Side-chain edits in an antibody Fv against ycf53

The target was the uncharacterized protein ycf53 from Cyanidium caldarium.

Target sequence: MNRIRFISLILNLDSCDSNIQEYSRLAYVHDLNKLMDENFVSLLLIILKLAKNSKRLQPTYHNVYLFNLLKSYALSEIDGYVLGHFSRGFVNTLMHYKNAQYETLESLLSANNFFEANKFTQQILLELAGEQSKQRNWMYFTDVHSINHQSVSDLNHLWELYSQGNFGFSIQKRIWISVNKNWKKFWKKIGWINSNSKWLKYPGEFMWAVNAPPGHLPLFNQLRGVYVLEFIFDYYL

Starting Fv, numbered sequentially along each chain: VH: QVQLVQSGAEVKKPGASVKVSCETSGYTFTSYGISWVRQAPGHGLEWMGMISAAFGDTNYAQKLQGRVTMTTDTSTSTAYMELRSLRSDDTAVYYCARDIWLVENDFDYWGQGTLVTVSS VL: DIQMTQSPSSVSASVGDRVTITCRASQGISSMLAWFQHKPGKAPKLLIYSASSLQSGVPSRFSGSGSGTDFTLTISSLQPEDFATYYCQQYNRYPLTFGQGTRLEIK

Structure prediction before any mutation:
Amino acid sequence: MNRIRFISLILNLDSCDSNIQEYSRLAYVHDLNKLMDENFVSLLLIILKLAKNSKRLQPTYHNVYLFNLLKSYALSEIDGYVLGHFSRGFVNTLMHYKNAQYETLESLLSANNFFEANKFTQQILLELAGEQSKQRNWMYFTDVHSINHQSVSDLNHLWELYSQGNFGFSIQKRIWISVNKNWKKFWKKIGWINSNSKWLKYPGEFMWAVNAPPGHLPLFNQLRGVYVLEFIFDYYL
Amino acid sequence: QVQLVQSGAEVKKPGASVKVSCETSGYTFTSYGISWVRQAPGHGLEWMGMISAAFGDTNYAQKLQGRVTMTTDTSTSTAYMELRSLRSDDTAVYYCARDIWLVENDFDYWGQGTLVTVSS
Amino acid sequence: DIQMTQSPSSVSASVGDRVTITCRASQGISSMLAWFQHKPGKAPKLLIYSASSLQSGVPSRFSGSGSGTDFTLTISSLQPEDFATYYCQQYNRYPLTFGQGTRLEIK
């Protein structure tokens, strides 16, 4: 009986497992798609409305995926509800993010446009780092100190949610720690260098899909050294 | 202003080695890569490889693997390309170019070129 | 390796003419294609990147189009200073590869 399980995941009622709500993200997608019919779509929409009205709905990668899936059916009731209540995006609406650029980032991520989402993430970071970083079109190592902590956290949250927990600086940090902060092992594990320890060519040798290695996205230029990314990991996450 | 200034022309015999320098200025050397491109007389442009200035990591064209070594000296902001076991078909103008990772425009600044002539 | 094939190999044209040069990749490269102008005794100069984006300082008579495998450089009104060899270059994957070049001669 997978339908009741999915309702529980949407409502975040099955969250007593402290560390793993993402362990079956591909299986979750497969199972949910197999269960979808017009009656179940209608039921899920009703449940989403009730969860939103309770004001306890917090975005998770499960309910973010469900919301996107419901939108894909393009039914007039769904479209009307989305327009009326989530015009700024599902996560932006629930979390009240203050940076208007995060509406654009969410739109790119929700469309699985990871290539453009990565480019836009680079632009956001440069703007957050200040005018000189923006003018140079790259971040000098001292510029990272000017970035607002909450802005990094919000940016990371969008990446986590729209990648079913596969992407984001937080995932990269976890992997970095798991290899005892060894940068070359980290780069290999997240798929930025190949088995011969050679950097992949941007953009064609990178993977722009959710099935990429954990931590693969967003990209951060390591040809300029590790200081900026290390600072983000140590102080902003 | 960004500049890449290369070493002067060289004449070599087959079997010798050549090392071409590319001295950079006007930007932070360790923030970019350097690619090397050559053009034999009567032929088109051929990418030879690249080096990351920050880490010294390289990626060489397969046909040159084993004969080419690219290095940098961060204290002088200079990149070097050494080609060993020279053959007559290595006669070419060798260019360095600034290489950018994670952006969509490539090779925005080039050196003036270095003619290397390999003759018996 | 991705092979890049340009056509034609050479072209003769008059000042004011519209000139079109094509470039075909042996496999898909999305829009990761650059066009370079190379004059004798000078370094190559970047004209177009991302298939259609004009590099800063390049005259607007230059334009690029295409995606996937088929790409075009167009000079809308040829000027005397435009005689040169033109190269396409893919930068989607290593090794980076250039087309064989198109020599543009002014009649």
């Amino acid at each position: 009986m997978n339908r009741i399980r999915f309702i529980s995941l949407i409502l975040n009622l099955d969250s007593c497992d402290s560390n793993i709500q993402e362990y079956s993200r591909l299986a979750y997608v497969h199972d949910l798609n197999k269960l979808m019919d017009e009656n179940f779509v209608s039921l899920l929409l009703i449940i989403l409305k009730l969860a939103k009205n309770s004001k306890r709905l917090q975005p998770t990668y499960h309910n973010v995926y469900l919301f996107n899936l419901l939108k894909s059916y393009a039914l007039s009731e769904i479209d009307g509800y989305v327009l009326g209540h989530f015009s700024r995006g599902f996560v932006n609406t629930l979390m009240h993010y203050k940076n208007a650029q995060y509406e654009t980032l969410e739109s790119l991520l929700s469309a699985n446009n990871f290539f453009e989402a990565n480019k836009f993430t680079q632009q956001i970071l440069l703007e957050l780092a200040g005018e000189q970083s923006k003018q140079r079109n790259w971040m000098y190592f001292t510029d990272v100190h000017s970035i607002n902590h909450q802005s990094v956290s919000d940016l990371n949250h969008l990446w986590e949610l729209y990648s079913q927990g596969n992407f984001g600086f937080s995932i990269q940090k976890r992997i970095w720690i798991s290899v005892n902060k060894n940068w070359k092992k980290f780069w290999k594990k997240i798929g930025w260098i190949n088995s011969n320890s050679k950097w992949l060519k941007y953009p064609g040798e990178f993977m722009w899909a959710v099935n990429a290695p954990p931590g693969h996205l967003p990209l951060f230029n390591q040809l300029r050294g590790v200081y900026v990314l290390e600072f983000i990991f140590d102080y902003y996450l | 202003q960004v500049q890449l200034v290369q070493s002067g022309a060289e004449v070599k015999k087959p079997g010798a080695s050549v090392k071409v320098s590319c001295e950079t200025s006007g930007y932070t050397f360790t923030s970019y890569g350097i690619s090397w491109v050559r053009q034999a007389p009567g032929h088109g442009l051929e990418w030879m490889g690249m080096i990351s200035a920050a880490f010294g990591d390289t990626n060489y064209a397969q046909k040159l693997q084993g004969r080419v070594t690219m290095t940098t000296d961060t204290s002088t902001s200079t990149a070097y390309m050494e080609l060993r076991s020279l053959r007559s078909d290595d006669t070419a103008v060798y260019y360095c170019a600034r290489d950018i990772w994670l952006v969509e425009n490539d090779f925005d600044y080039w050196g003036q070129g270095t003619l290397v002539t390999v003759s018996s | 390796d991705i092979q890049m094939t340009q056509s034609p190999s050479s072209v003769s044209a008059s000042v004011g003419d519209r000139v079109t040069i094509t470039c075909r990749a042996s496999q898909g490269i999305s829009s990761m294609l650059a066009w370079f102008q190379h004059k004798p005794g000078k370094a190559p100069k970047l004209l177009i990147y991302s298939a259609s984006s004009l590099q800063s300082g390049v005259p607007s008579r230059f334009s690029g189009s295409g995606s996937g495998t088929d790409f075009t450089l167009t000079i809308s009104s040829l000027q005397p200073e435009d005689f040169a060899t033109y190269y396409c270059q893919q930068y989607n994957r290593y090794p980076l590869t250039f087309g064989q070049g198109t020599r543009l001669e002014i009649k």

Every structure and outcome described here came from computation, and none from a laboratory measurement.

1. The first variant carried heavy-chain T30W in CDR-H1, where threonine had only grazed the target's Leu223 and Arg224. It was predicted to bind more weakly, so the starting sequence remained the working design. The tryptophan could not be placed reliably, which left the loss without a structural explanation.

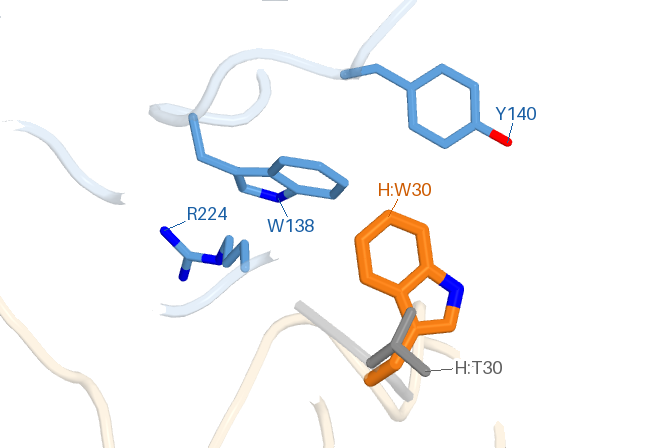
Heavy-chain T30W is shown with the old side chain in gray, the new one in orange, and target Trp138, Tyr140 and Arg224 in blue. Here and below, any dashes link polar atoms that lie close in one sampled model; the text follows the consensus of the predictions, so the two can differ.

2. Light-chain M32W replaced a CDR-L1 methionine that rested against the target's Pro203. The predicted effect was strongly positive, and the edit entered the working design. Tryptophan kept the proline contact and also reached target Phe115 and Gly204. Nearby, heavy-chain Glu104 met Phe115, while light-chain Tyr91 gained contact with Pro203 and lost a backbone hydrogen bond to target Lys201. The broad indole ring probably covered this aromatic and proline surface more fully than a slender methionine could.

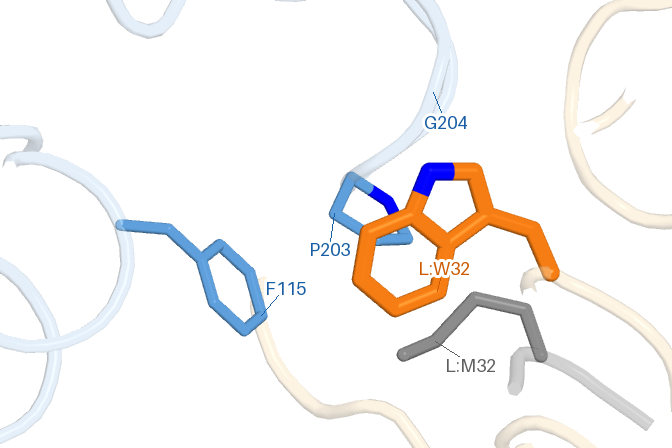
Light-chain M32W is shown with target Phe115, Pro203 and Gly204.

3. In CDR-H3, heavy-chain I100W enlarged an isoleucine that had marginal contact with the target's Arg224. Predicted binding was essentially unchanged, and isoleucine stayed. The tryptophan lay against target Asn137 and Arg224, but heavy-chain Leu102 lost target Phe206 and light-chain Trp32 lost target Gly204. The gains and losses may have cancelled.

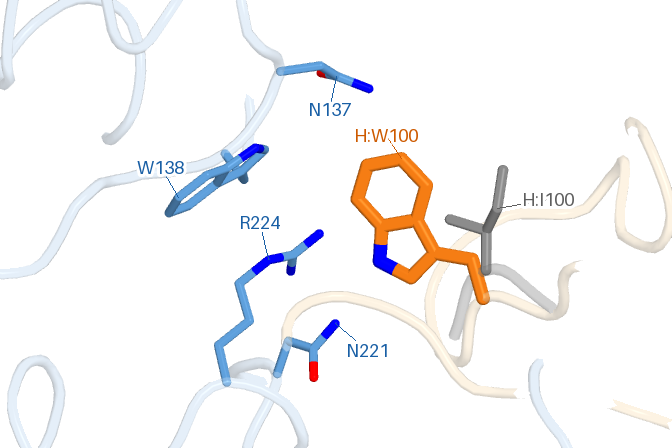
Heavy-chain I100W is shown with target Asn137, Trp138, Asn221 and Arg224.

4. Heavy-chain A54L changed a CDR-H2 alanine that, in the working design, only brushed the target's Leu223. The predicted effect was neutral, and the edit was set aside. Leucine reached target Arg224, while heavy-chain Phe55 lost target Gly225 and heavy-chain Thr28 lost target Trp138. The branched side chain seemed to redistribute the packing without improving it.

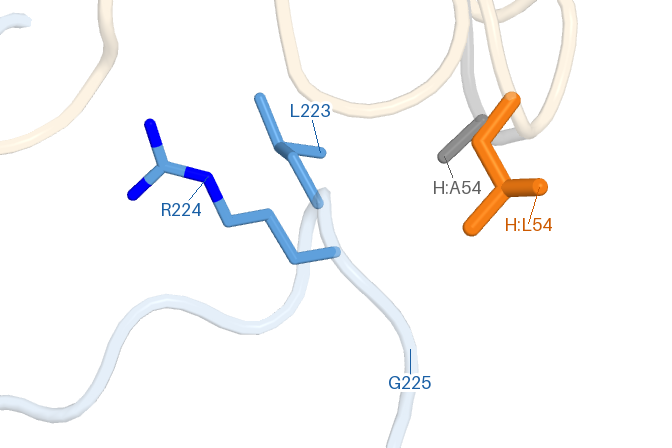
Heavy-chain A54L is shown with target Leu223, Arg224 and Gly225.

5. Heavy-chain A54W put a large ring in place of the same alanine at the edge of target Leu223. This variant was predicted to bind about as well as the working design and was not kept. Tryptophan contacted target Arg224 and Gly225, but heavy-chain Phe55 again lost Gly225. The ring may partly have taken over surface that its neighbor had already covered.

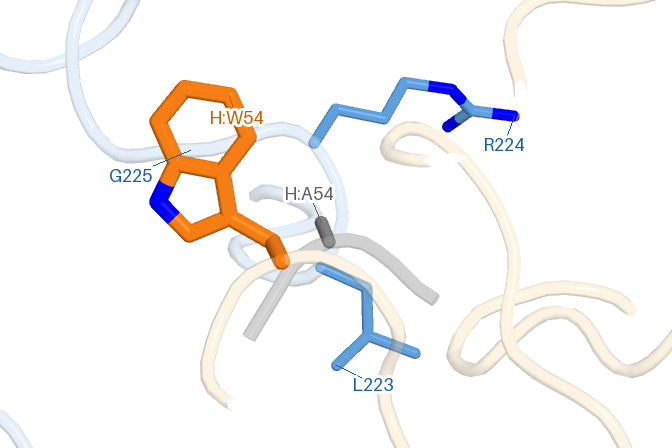
Heavy-chain A54W is shown with target Leu223, Arg224 and Gly225.

6. Heavy-chain A54M exchanged that alanine, with its faint contact to target Leu223, for an unbranched side chain. The edit was predicted to boost binding and was carried forward. Methionine lay along target Leu223, Arg224 and Gly225, and heavy-chain Phe55 kept its contacts, although some packing was lost at target Phe115 and Gly204. Since neither leucine nor tryptophan had helped, flexibility and fit probably mattered more here than hydrophobic bulk.

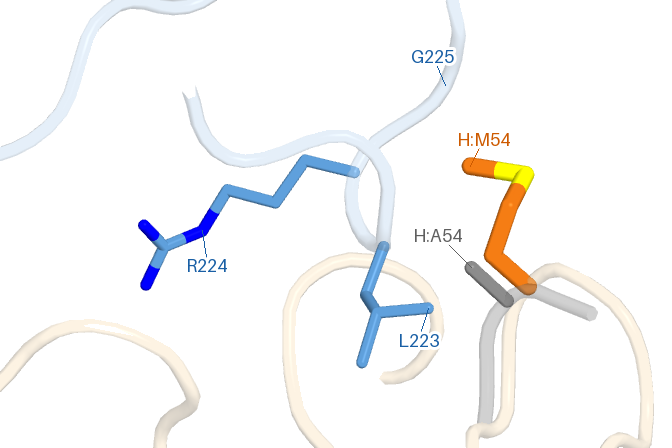
Heavy-chain A54M is shown with target Leu223, Arg224 and Gly225.

7. Heavy-chain T30Y replaced the threonine on the fringe of target Leu223 and Arg224. It made no appreciable difference to predicted binding, and threonine was retained. Tyrosine only skimmed target Tyr140 and Leu223, and heavy-chain Phe55 lost its contact with Leu223. The ring apparently found little surface to bury.

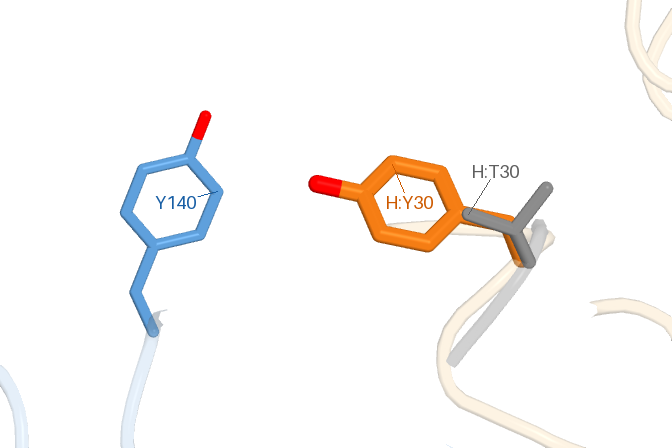
Heavy-chain T30Y is shown with target Tyr140.

8. Heavy-chain I100E introduced a negative charge where isoleucine had lightly touched the target's Arg224. The variant was predicted to bind more tightly and became the working design. Glutamate lay against Arg224 and formed a salt bridge with it. Its backbone also hydrogen-bonded to target Asn221, while the backbone of heavy-chain Trp101 lost its bond to that residue. Charge pairing was the likely source of the gain, because tryptophan had contacted the same arginine without benefit.

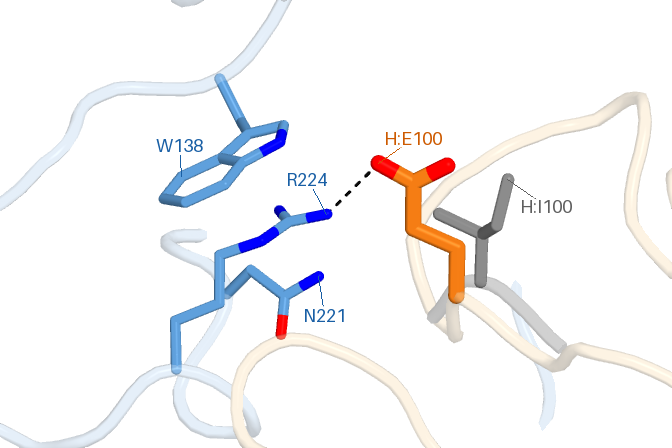
Heavy-chain I100E is shown with target Trp138, Asn221 and Arg224.

9. In CDR-L3, light-chain L96W replaced a leucine that sat against the target's Lys201. This variant was predicted to bind far worse, so leucine stayed. Tryptophan still contacted Lys201, heavy-chain Trp101 gained target Trp192, and heavy-chain Met54 lost target Gly225. These modest shifts did not explain so large a drop. One possibility was crowding, since this position usually lies where the two variable domains meet.

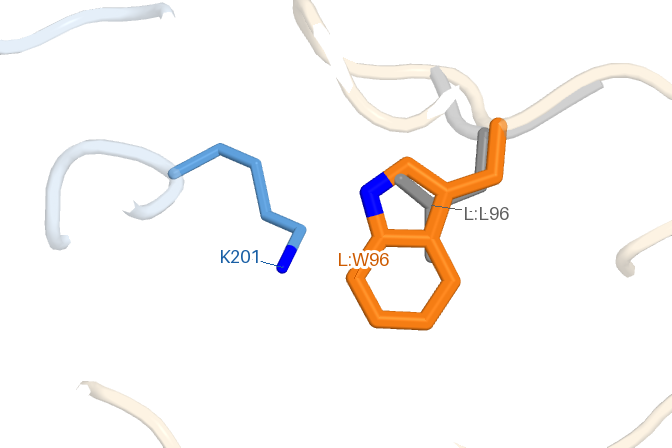
Light-chain L96W is shown with target Lys201.

10. Heavy-chain M50F altered a CDR-H2 methionine that had no consistent contact with the target. Predicted binding held level, and the working design was unchanged. Phenylalanine reached target Leu223, but that added contact was apparently too little to matter.

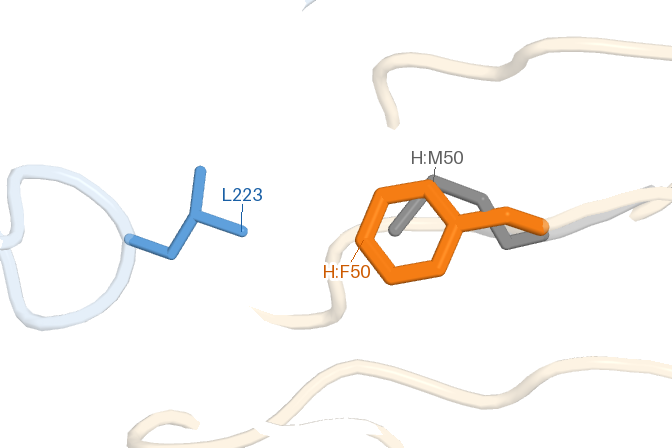
Heavy-chain M50F is shown with target Leu223.

11. Light-chain Y94W changed a CDR-L3 tyrosine that leaned on target Lys201 and hydrogen-bonded through its backbone to target Glu205. The predicted effect was negligible, and tyrosine was kept. Tryptophan preserved both interactions and added a hydrogen bond to the backbone of target Trp199. Either ring seemed adequate, perhaps because the new bond only repaid the cost of displacing water.

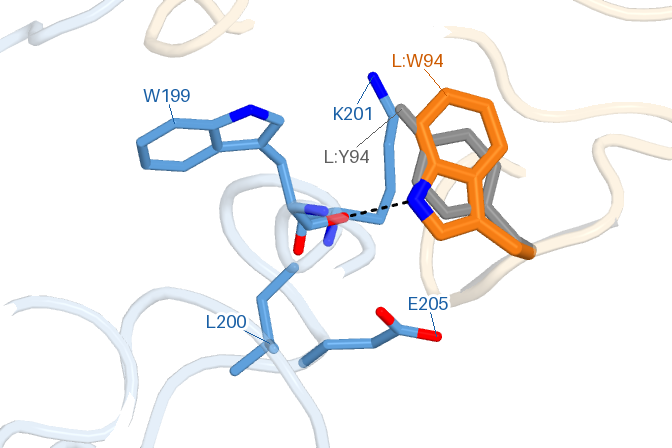
Light-chain Y94W is shown with target Trp199, Leu200, Lys201 and Glu205.

12. Heavy-chain M50W placed an indole where methionine had made no lasting target contact. The variant was predicted to bind slightly better, and the edit joined the working design. Tryptophan touched both Trp199 and Leu223 of the target. Heavy-chain Trp101 also gained target Trp192 and recovered its backbone hydrogen bond to target Asn221. Reaching Trp199, which phenylalanine had not done, may have supplied the small advantage.

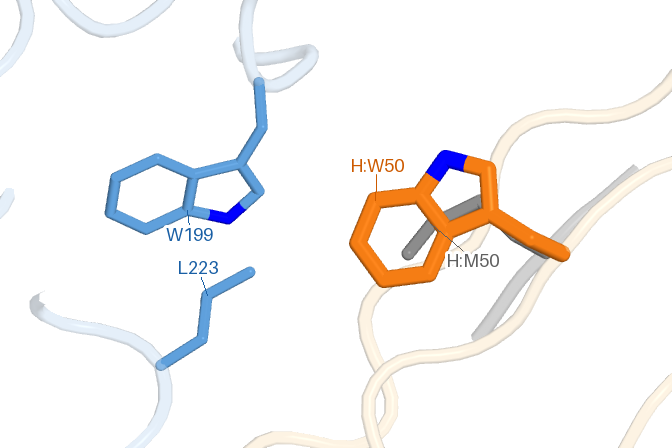
Heavy-chain M50W is shown with target Trp199 and Leu223.

13. Heavy-chain D57L substituted leucine for a CDR-H2 aspartate that lay against the target's Trp199 and hydrogen-bonded to it. The edit was predicted to diminish binding sharply and was dropped. Leucine still touched Trp199, but its side chain could not form the hydrogen bond. Heavy-chain Met54 also lost target Leu223, Arg224 and Gly225, and new contacts elsewhere did not compensate. The aspartate probably helped hold the whole loop in position.

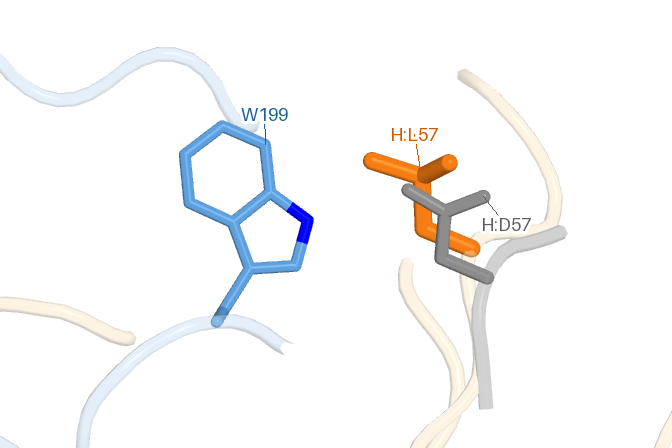
Heavy-chain D57L is shown with target Trp199.

14. Heavy-chain E100D shortened the glutamate that formed a salt bridge with the target's Arg224. The variant was predicted to bind about equally well, so glutamate remained. Aspartate kept the salt bridge and hydrogen-bonded to target Asn221, while heavy-chain Trp101 lost its backbone bond to that asparagine. The negative charge appeared to count for more than side-chain length.

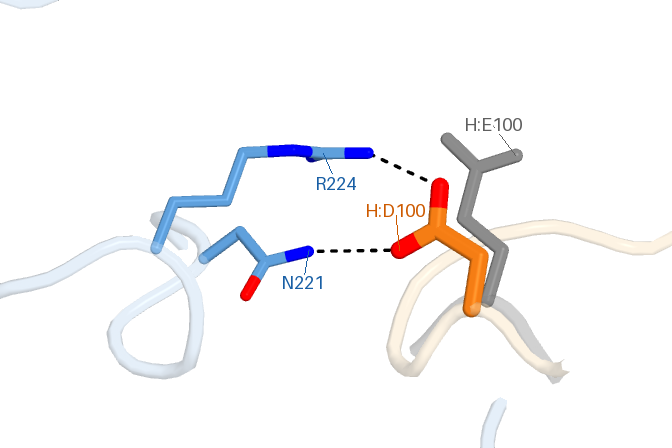
Heavy-chain E100D is shown with target Asn221 and Arg224.

The best design overall was variant 12, which combined light-chain M32W with heavy-chain M50W, A54M and I100E. It was predicted to bind far more tightly than the starting Fv, and its interface was modelled with confidence.

Final sequence: VH: QVQLVQSGAEVKKPGASVKVSCETSGYTFTSYGISWVRQAPGHGLEWMGWISAMFGDTNYAQKLQGRVTMTTDTSTSTAYMELRSLRSDDTAVYYCARDEWLVENDFDYWGQGTLVTVSS VL: DIQMTQSPSSVSASVGDRVTITCRASQGISSWLAWFQHKPGKAPKLLIYSASSLQSGVPSRFSGSGSGTDFTLTISSLQPEDFATYYCQQYNRYPLTFGQGTRLEIK

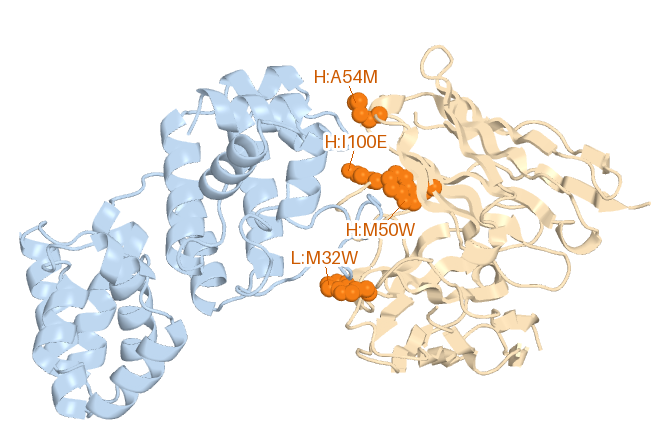
The whole final complex is shown with the target in pale blue, the Fv in pale orange, and the side chains that differ from the start as orange spheres.

Against this target, the predictions favored nonpolar side chains shaped to the local surface. The largest gain came from tryptophan at light-chain position 32, over target Phe115 and Pro203. A flexible methionine suited heavy-chain position 54, along target Leu223 to Gly225, and tryptophan at heavy-chain position 50 added a little, probably by spanning target Trp199 and Leu223. Heavy-chain Phe55, Trp101 and Leu102 together covered a hydrophobic surface that included target Trp187, Trp199, Phe206 and Leu223, though no edit tested them.

The predictions also favored specific polar partners: an acid of either length at heavy-chain position 100 for target Arg224, and a hydrogen-bonding aspartate at heavy-chain position 57 for target Trp199. Heavy-chain Glu104 and Asp106, also untested, formed salt bridges with target Lys119 and Lys201, respectively.

The edits most clearly disfavored were leucine at heavy-chain position 57 and tryptophan at light-chain position 96, followed by tryptophan at heavy-chain position 30. Tryptophan also brought no predicted benefit at heavy-chain positions 54 and 100 or at light-chain position 94, so added bulk and new contacts were not enough by themselves.